Interviewer: The target is a YbaB/EbfC family DNA-binding protein from Buchananella hordeovulneris, with this sequence: MNTDPFESLRAATSAHIAAWAEQAQEKARRDQELAARIQTLSAQVSSPCGQVHVTTNANGIPTNLQLEDEALRLAPAELAALILRTIQQAGVQVGQRVKELVTEAWGEEHPDARRTSAAVDAFLAGPTPQPEPTKPSGPRRPWDGPQVLRPRERRNHV

The starting design is a 71-residue minibinder: SYEARIRRIERLLALMRRKGIPEEEIAAVQAVYDYLTAPGQQEPEFREIIEASEDLQELDRAVSRLYRLLA

Co-folded model of the target and the binder:
């Protein structure tokens, strides 16, 4: 039977909608693959004199901290400040790498690239820890430091 | 708007089912609905950029055309 014009136009319109859906799902798959690549990023940064080494994951959270014997000769306040600065430097490096990947993959104007870049910028400028207590939300705050880097956790093993 | 688009697609799905349209054509429209209503697609920033997309405007025209053909 020859398909009547109504059925032909209906089927063509349905096929157009199906093609749109297929293209949208393929784009979502590619975006998911990029997100997975980003999640595997890490950075390792050393302090200028090589006394402190920090590794962070893709979210800028420290996953490893190594102290050389020379670091333990610093006063506790000096060592704590050096560790925090080194953590911040590792976070900056990872954050910049994330921005490079999303810009390369999606283009600067892509909604997910812009959302990711904004989140990185917010983290680097004054990260908000977990869902937080009301007090720490002041106008501008430095990074509060990861939960895993408390001064007492590094025992005096010199 | 995002919500108006979703409602139009829901109405189209209901009309297609009432008219006995072949299931594979209904599944195509259902796939669009599932994509647009997925959890990640509901964030306000994402929805605003999607609303401006030329690809989405073509979808709106195709949805409207199919509805008029069946109504």
């Amino acid at each position: 039977m020859n398909t009547d014009p109504f059925e032909s136009l209906r089927a063509a319109t349905s096929a157009h909608i199906a093609a749109w859906a297929e293209q949208a799902q393929e784009k979502a798959r590619r975006d998911q693959e990029l997100a997975a690549r980003i999640q595997t990023l890490s950075a390792q940064v050393s302090s200028p004199c090589g006394q402190v080494h920090v590794t962070t994951n893709a979210n800028g959270i420290p996953t490893n901290l190594q102290l050389e014997d020379e670091a333990l000769r610093l006063a506790p306040a000096e060592l704590a400040a050096l560790i925090l600065r080194t953590i911040q430097q590792a976070g900056v490096q990872v954050g910049q790498r994330v921005k490079e990947l999303v810009t390369e993959a999606w283009g600067e104007e892509h909604p997910d690239a812009r959302r990711t870049s904004a989140a990185v910028d917010a983290f680097l400028a004054g990260p908000t820890p977990q869902p937080e207590p009301t007090k720490p939300s002041g106008p501008r705050r430095p990074w509060d430091g990861p939960q895993v880097l408390r001064p007492r956790e590094r025992r005096n093993h010199v | 708007s995002y919500e108006a688009r979703i409602r139009r697609i829901e109405r189209l799905l209901a009309l297609m089912r009432r008219k006995g349209i072949p299931e594979e054509e209904i599944a195509a429209v259902q796939a669009v609905y599932d994509y647009l209503t997925a959890p990640g697609q509901q964030e306000p920033e994402f929805r605003e950029i999607i609303e401006a997309s030329e690809d989405l405007q073509e979808l709106d025209r195709a949805v409207s055309r199919l509805y008029r053909l069946l109504a």

How does it sit?

Designer: Mainly along the target's first helix. Binder V29, A62 and L66 meet target I17, while V32, Y35, L56 and L59 gather around target W20. Binder E25 forms a salt bridge with target R10, and binder helix 3 reaches toward target P111 and R115. All structures and binding effects here are computed, and none is an experimental measurement.

Interviewer: The first trial is F46S, in binder helix 3, where the phenylalanine only grazes target D112. What happens?

Designer: Predicted affinity increases. The serine has no lasting contact with the target, and the binder shifts its pose. Losing the bulky ring may let it settle differently, but the contacts don't explain the gain. This becomes the current lead.

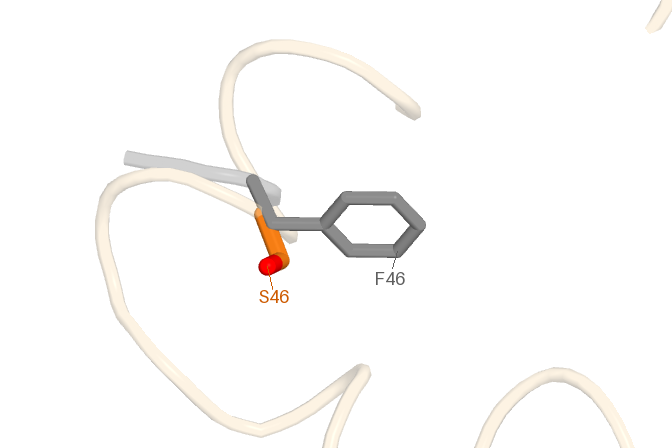
F46S with no target residue near enough to draw, in the close-up colours of gray for the old side chain, orange for the new and blue for the target. Each close-up shows one of several predicted models, with close polar atoms joined by dashes; the text counts only contacts that most of the models share.

Interviewer: Next come D55E and L69E in helix 4. D55 has a backbone hydrogen bond with target W20, and L69 rests on target F6 and L9.

Designer: The pair comes out far behind in the prediction, with no reliable pose. A charged glutamate would suit that greasy patch poorly, though D55E may share the blame.

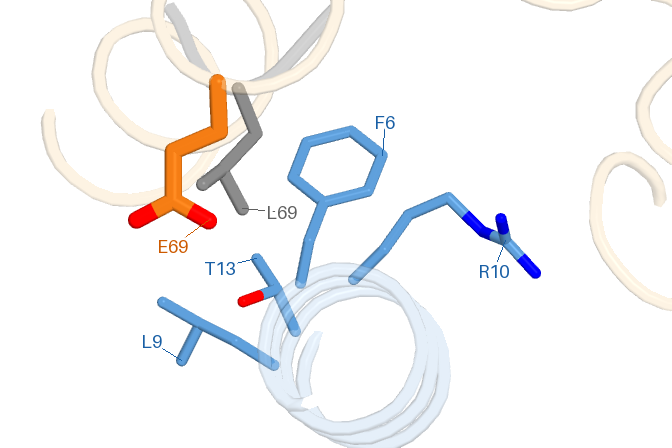
L69E with target F6, L9, R10 and T13.

Interviewer: What about L56P with L66K? These helix 4 leucines touch the target at W20 and at R10 and T13, respectively.

Designer: The modelled interaction gets much weaker, and the binder's placement becomes uncertain. Proline can disrupt a helix, and lysine would bring positive charge near target R10. Either could be responsible.

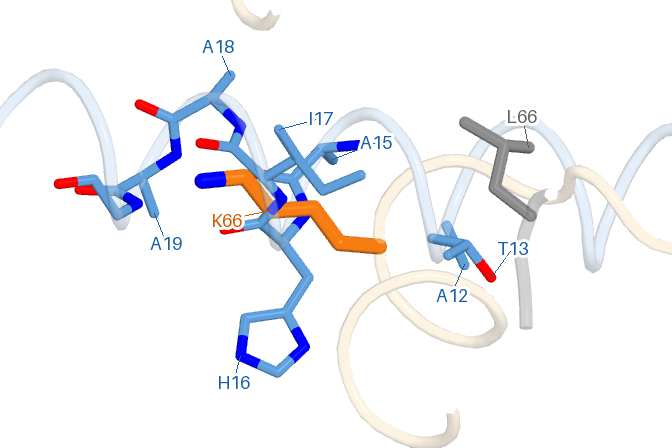
L66K with nearby target residues, including T13, H16, I17 and W20.

Interviewer: This trial combines E45L, L59A and R65T. In the current lead, E45 in helix 3 has no stable partner. In helix 4, L59 touches target W20 and R65 touches target T13.

Designer: It is expected to be a stronger binder, and all three swaps carry forward. L45 nestles against target V98, V120 and F123, while A59 and T65 keep their predecessors' partners. The pose shifts: binder Y35 trades target A24 for K27 and A28, binder A28 gains target I17, and binder L56 leaves W20. Leucine reaching a hydrophobic patch is an attractive explanation, but no swap is tested alone.

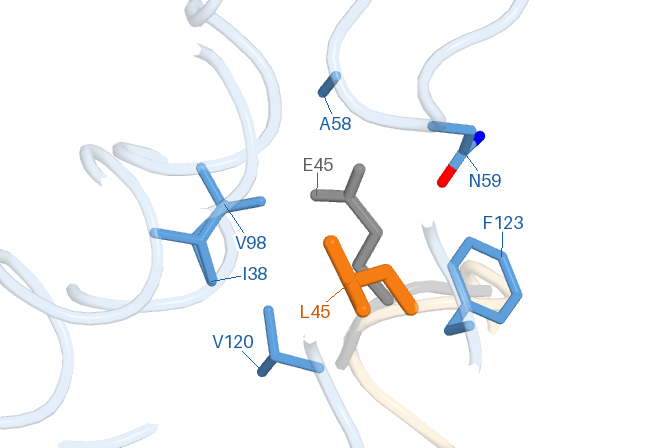
E45L with surrounding target residues, including V98, V120 and F123.

Interviewer: How does E25R fare? This helix 2 glutamate has the salt bridge to target R10, and it lies against target S14 and hydrogen-bonds to it.

Designer: Predicted affinity decreases sharply, and no trustworthy pose emerges. Reversing the charge probably turns attraction to R10 into repulsion.

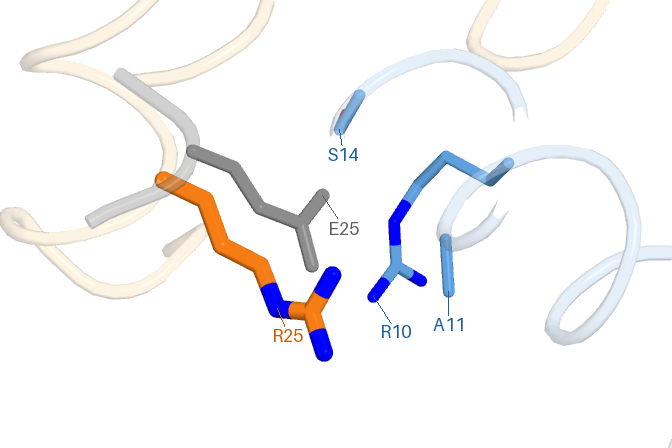
E25R with target R10, A11 and S14.

Interviewer: Then there are Q57R and V63L in helix 4. Q57 just brushes target R115, and V63 just brushes target I17.

Designer: Together they are predicted to be neutral, so the current lead stays. R57 lies against R115 despite their like charges, and L63 makes fuller contact with I17. Meanwhile, binder A38 loses target Q32 and binder L66 loses target R10. The gains and losses may cancel.

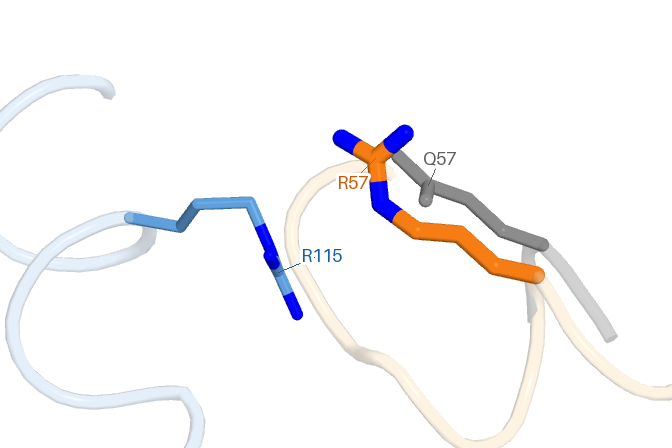
Q57R with target R115.

Interviewer: And A52N with E54P? A52, in helix 3, sits against target R115 with a backbone hydrogen bond. E54, in helix 4, has a backbone hydrogen bond to target D112.

Designer: That combination is predicted to be strongly deleterious, leaving no dependable pose. Asparagine may crowd a close approach, and proline lacks the backbone NH and could distort the local structure. I can't separate the effects.

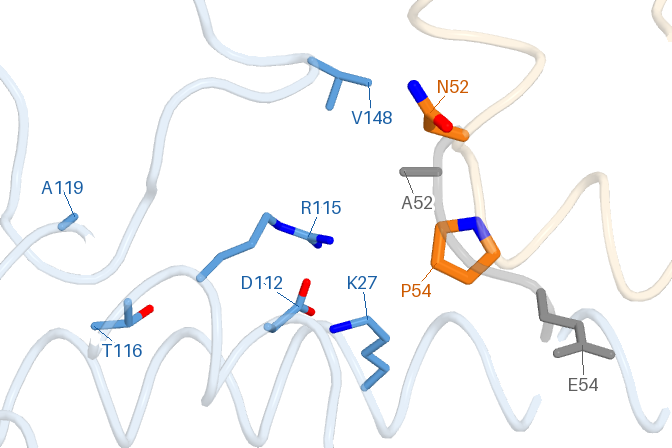
A52N and E54P with nearby target residues, including D112, R115 and T116.

Interviewer: Take L66Q alone. The leucine currently leans on target R10.

Designer: It is expected to be a much weaker binder, with no convincing placement. Lysine here was also part of a losing pair. Both have polar ends, which suggests this position needs a hydrophobic side chain against the target helix.

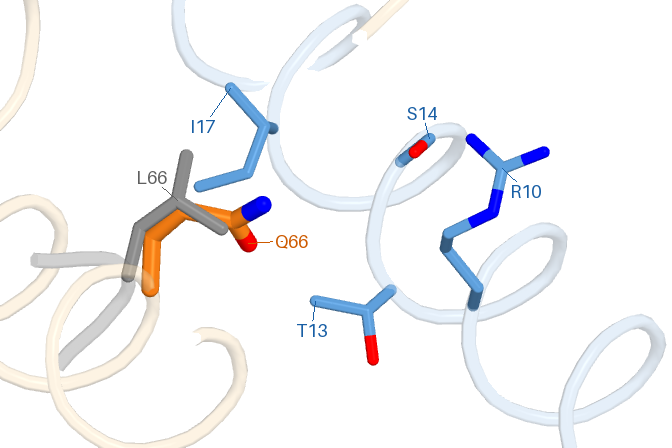
L66Q with target R10, T13, S14 and I17.

Interviewer: P22F changes the loop before binder helix 2, where the proline makes only glancing contact with target R10. What follows?

Designer: The modelled interaction gets far weaker, and the pose is unresolved. So faint a contact hardly explains that. Proline may shape the loop leading to binder E25, or phenylalanine may be too bulky.

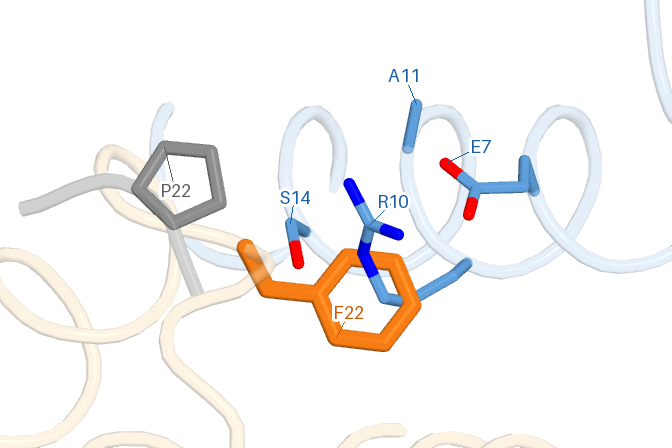
P22F with target E7, R10, A11 and S14.

Interviewer: Now Q57R is paired with E51W, in helix 3. Both original residues only skim target R115.

Designer: This comes out far ahead in the prediction and becomes the current lead. W51 still only skims R115, while R57 rests against it. Binder A52 gains target T116 and binder L56 regains target W20, although binder I49 loses T116 and D55 loses its backbone bond to W20. Arginines can stack their flat ends despite their charge, which might apply here. Since Q57R gave no net gain alongside V63L, the partner swap seems to matter, but tryptophan's own contacts don't show why.

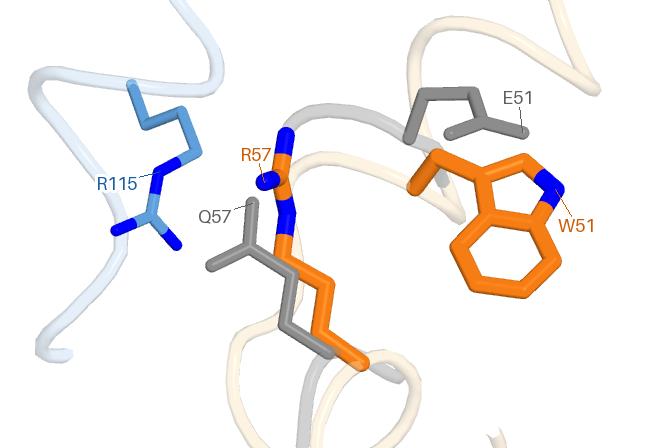
Q57R and E51W with target R115.

Interviewer: What does E25D do? It keeps the charge at the position that pairs with target R10 and hydrogen-bonds to target S14.

Designer: Predicted affinity decreases steeply, and the binder has no well-defined pose. Aspartate is one carbon shorter and may not reach both partners. Taken with E25R, this suggests that both charge and reach matter.

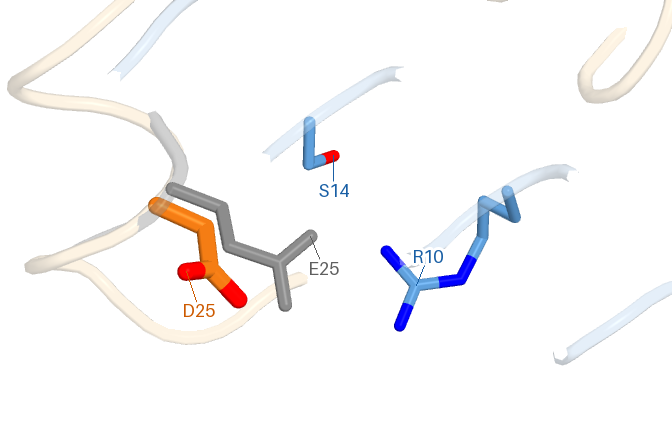
E25D with target R10 and S14.

Interviewer: How about I21L, in the loop before helix 2? The isoleucine is now at the very edge of contact with target R10.

Designer: The predicted affinity is essentially unchanged, and the swap isn't kept. Leucine does lie more fully against R10, but this spot seems to tolerate either hydrophobic shape.

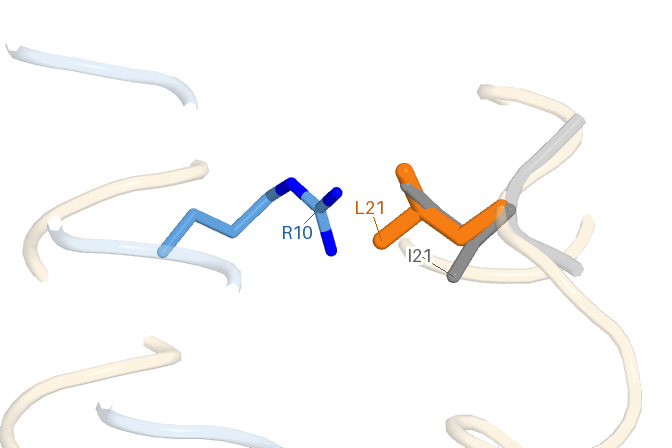
I21L with target R10.

Interviewer: A28I and Y35L are both in helix 2. Binder A28 touches target I17 and A18. Y35 spreads across target W20, K27, A28 and D31, and hydrogen-bonds to D31.

Designer: The variant falls far behind in the prediction, without a credible pose. Isoleucine may overfill the alanine's space, while leucine gives up tyrosine's broad ring and its hydroxyl. The cost could come from either or both.

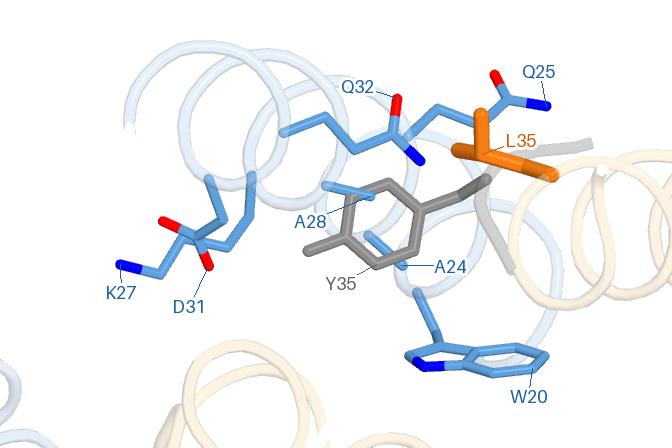
Y35L with nearby target residues, including W20, K27, A28 and D31.

Interviewer: Consider V32Q with A62V. V32, in helix 2, contacts target W20, and A62, in helix 4, contacts target H16 and I17.

Designer: They are predicted to be highly deleterious, and no firm placement is found. Glutamine would put a polar group by the tryptophan ring, and branched valine could crowd the meeting helices. Neither explanation is tested separately.

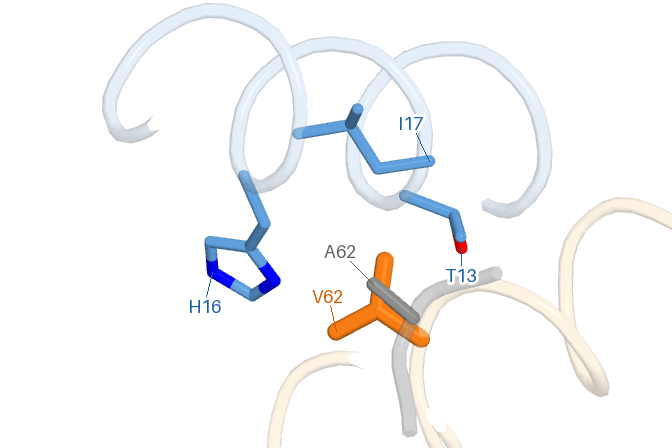
A62V with target T13, H16 and I17.

Interviewer: What of E43T and A52Q? E43, in a binder loop, touches target Q39. A52 touches target R115 and T116, with its backbone bond to R115.

Designer: The modelled interaction gets much weaker. T43 still meets Q39, and Q52 touches R115, T116 and A119, but its backbone bond is gone. Binder I49 regains target T116, and D55 recovers its bond to target W20. Both larger residues tried at position 52 belong to losing pairs, so alanine may allow a closer fit, though the accompanying swaps leave that open.

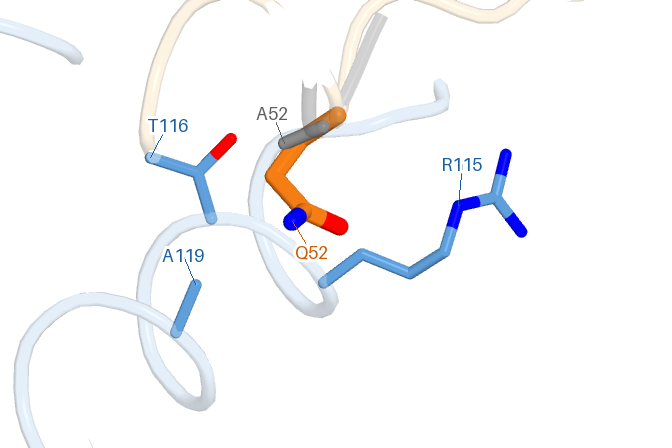
A52Q with target R115, T116 and A119.

Interviewer: And R57T? The arginine lies against target R115, with their positive charges close together.

Designer: Predicted affinity decreases greatly. Threonine scarcely reaches R115, and binder A38, A52 and V63 lose target Q32, T116 and I17, respectively. Binder I49 gains target T116, I50 gains target D31, and D55 bonds to target W20 again, evidently without compensating. In this background, arginine's long reach appears to outweigh any repulsion.

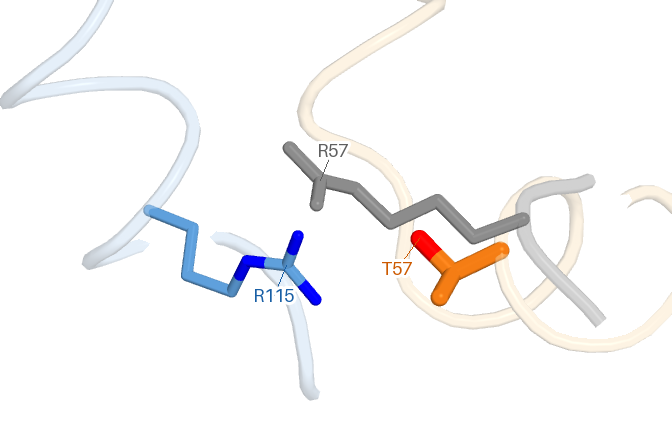
R57T with target R115.

Interviewer: Which design is best overall?

Designer: The one carrying E45L, F46S, E51W, Q57R, L59A and R65T. It is expected to be a much stronger binder than the start, and its modelled interface is confident. Its sequence is: SYEARIRRIERLLALMRRKGIPEEEIAAVQAVYDYLTAPGQQEPLSREIIWASEDLREADRAVSTLYRLLA

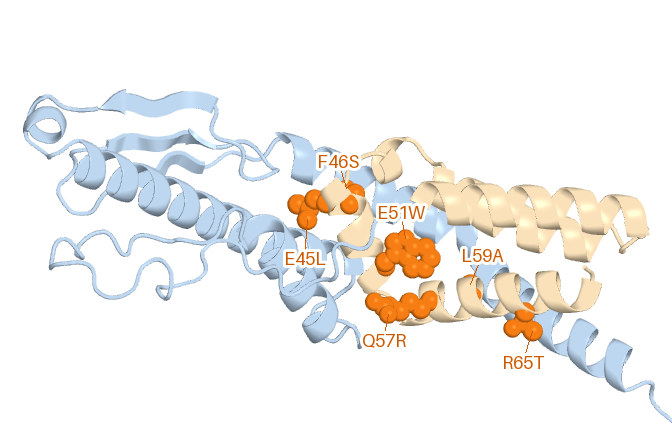
The whole final complex, with the target pale blue, the binder pale orange and side chains that differ from the start as orange spheres.

Interviewer: So what does this target want from a binder?

Designer: The predictions favor a largely hydrophobic face along its first helix: binder L69 against target F6 and L9, V29 and L66 against I17, and V32, Y35 and L56 around W20. They favor glutamate at binder position 25 for target R10 and S14, with proline kept at 22. In the best model, binder L45 and I49 also cover a hydrophobic patch of target V98, V102, W106, V120 and F123. Around target R115, the favored arrangement is a small A52, an acidic E54 and a long R57, accompanied by W51, whose role is unexplained.

The clearest things to avoid, from single swaps, are shortening or reversing the charge at 25, glutamine at 66, phenylalanine at 22 and threonine at 57. Paired swaps argue more tentatively against enlarging the alanines at 28, 52 and 62, putting polar groups at 32 or 69, removing the ring at 35, or introducing proline into helix 4.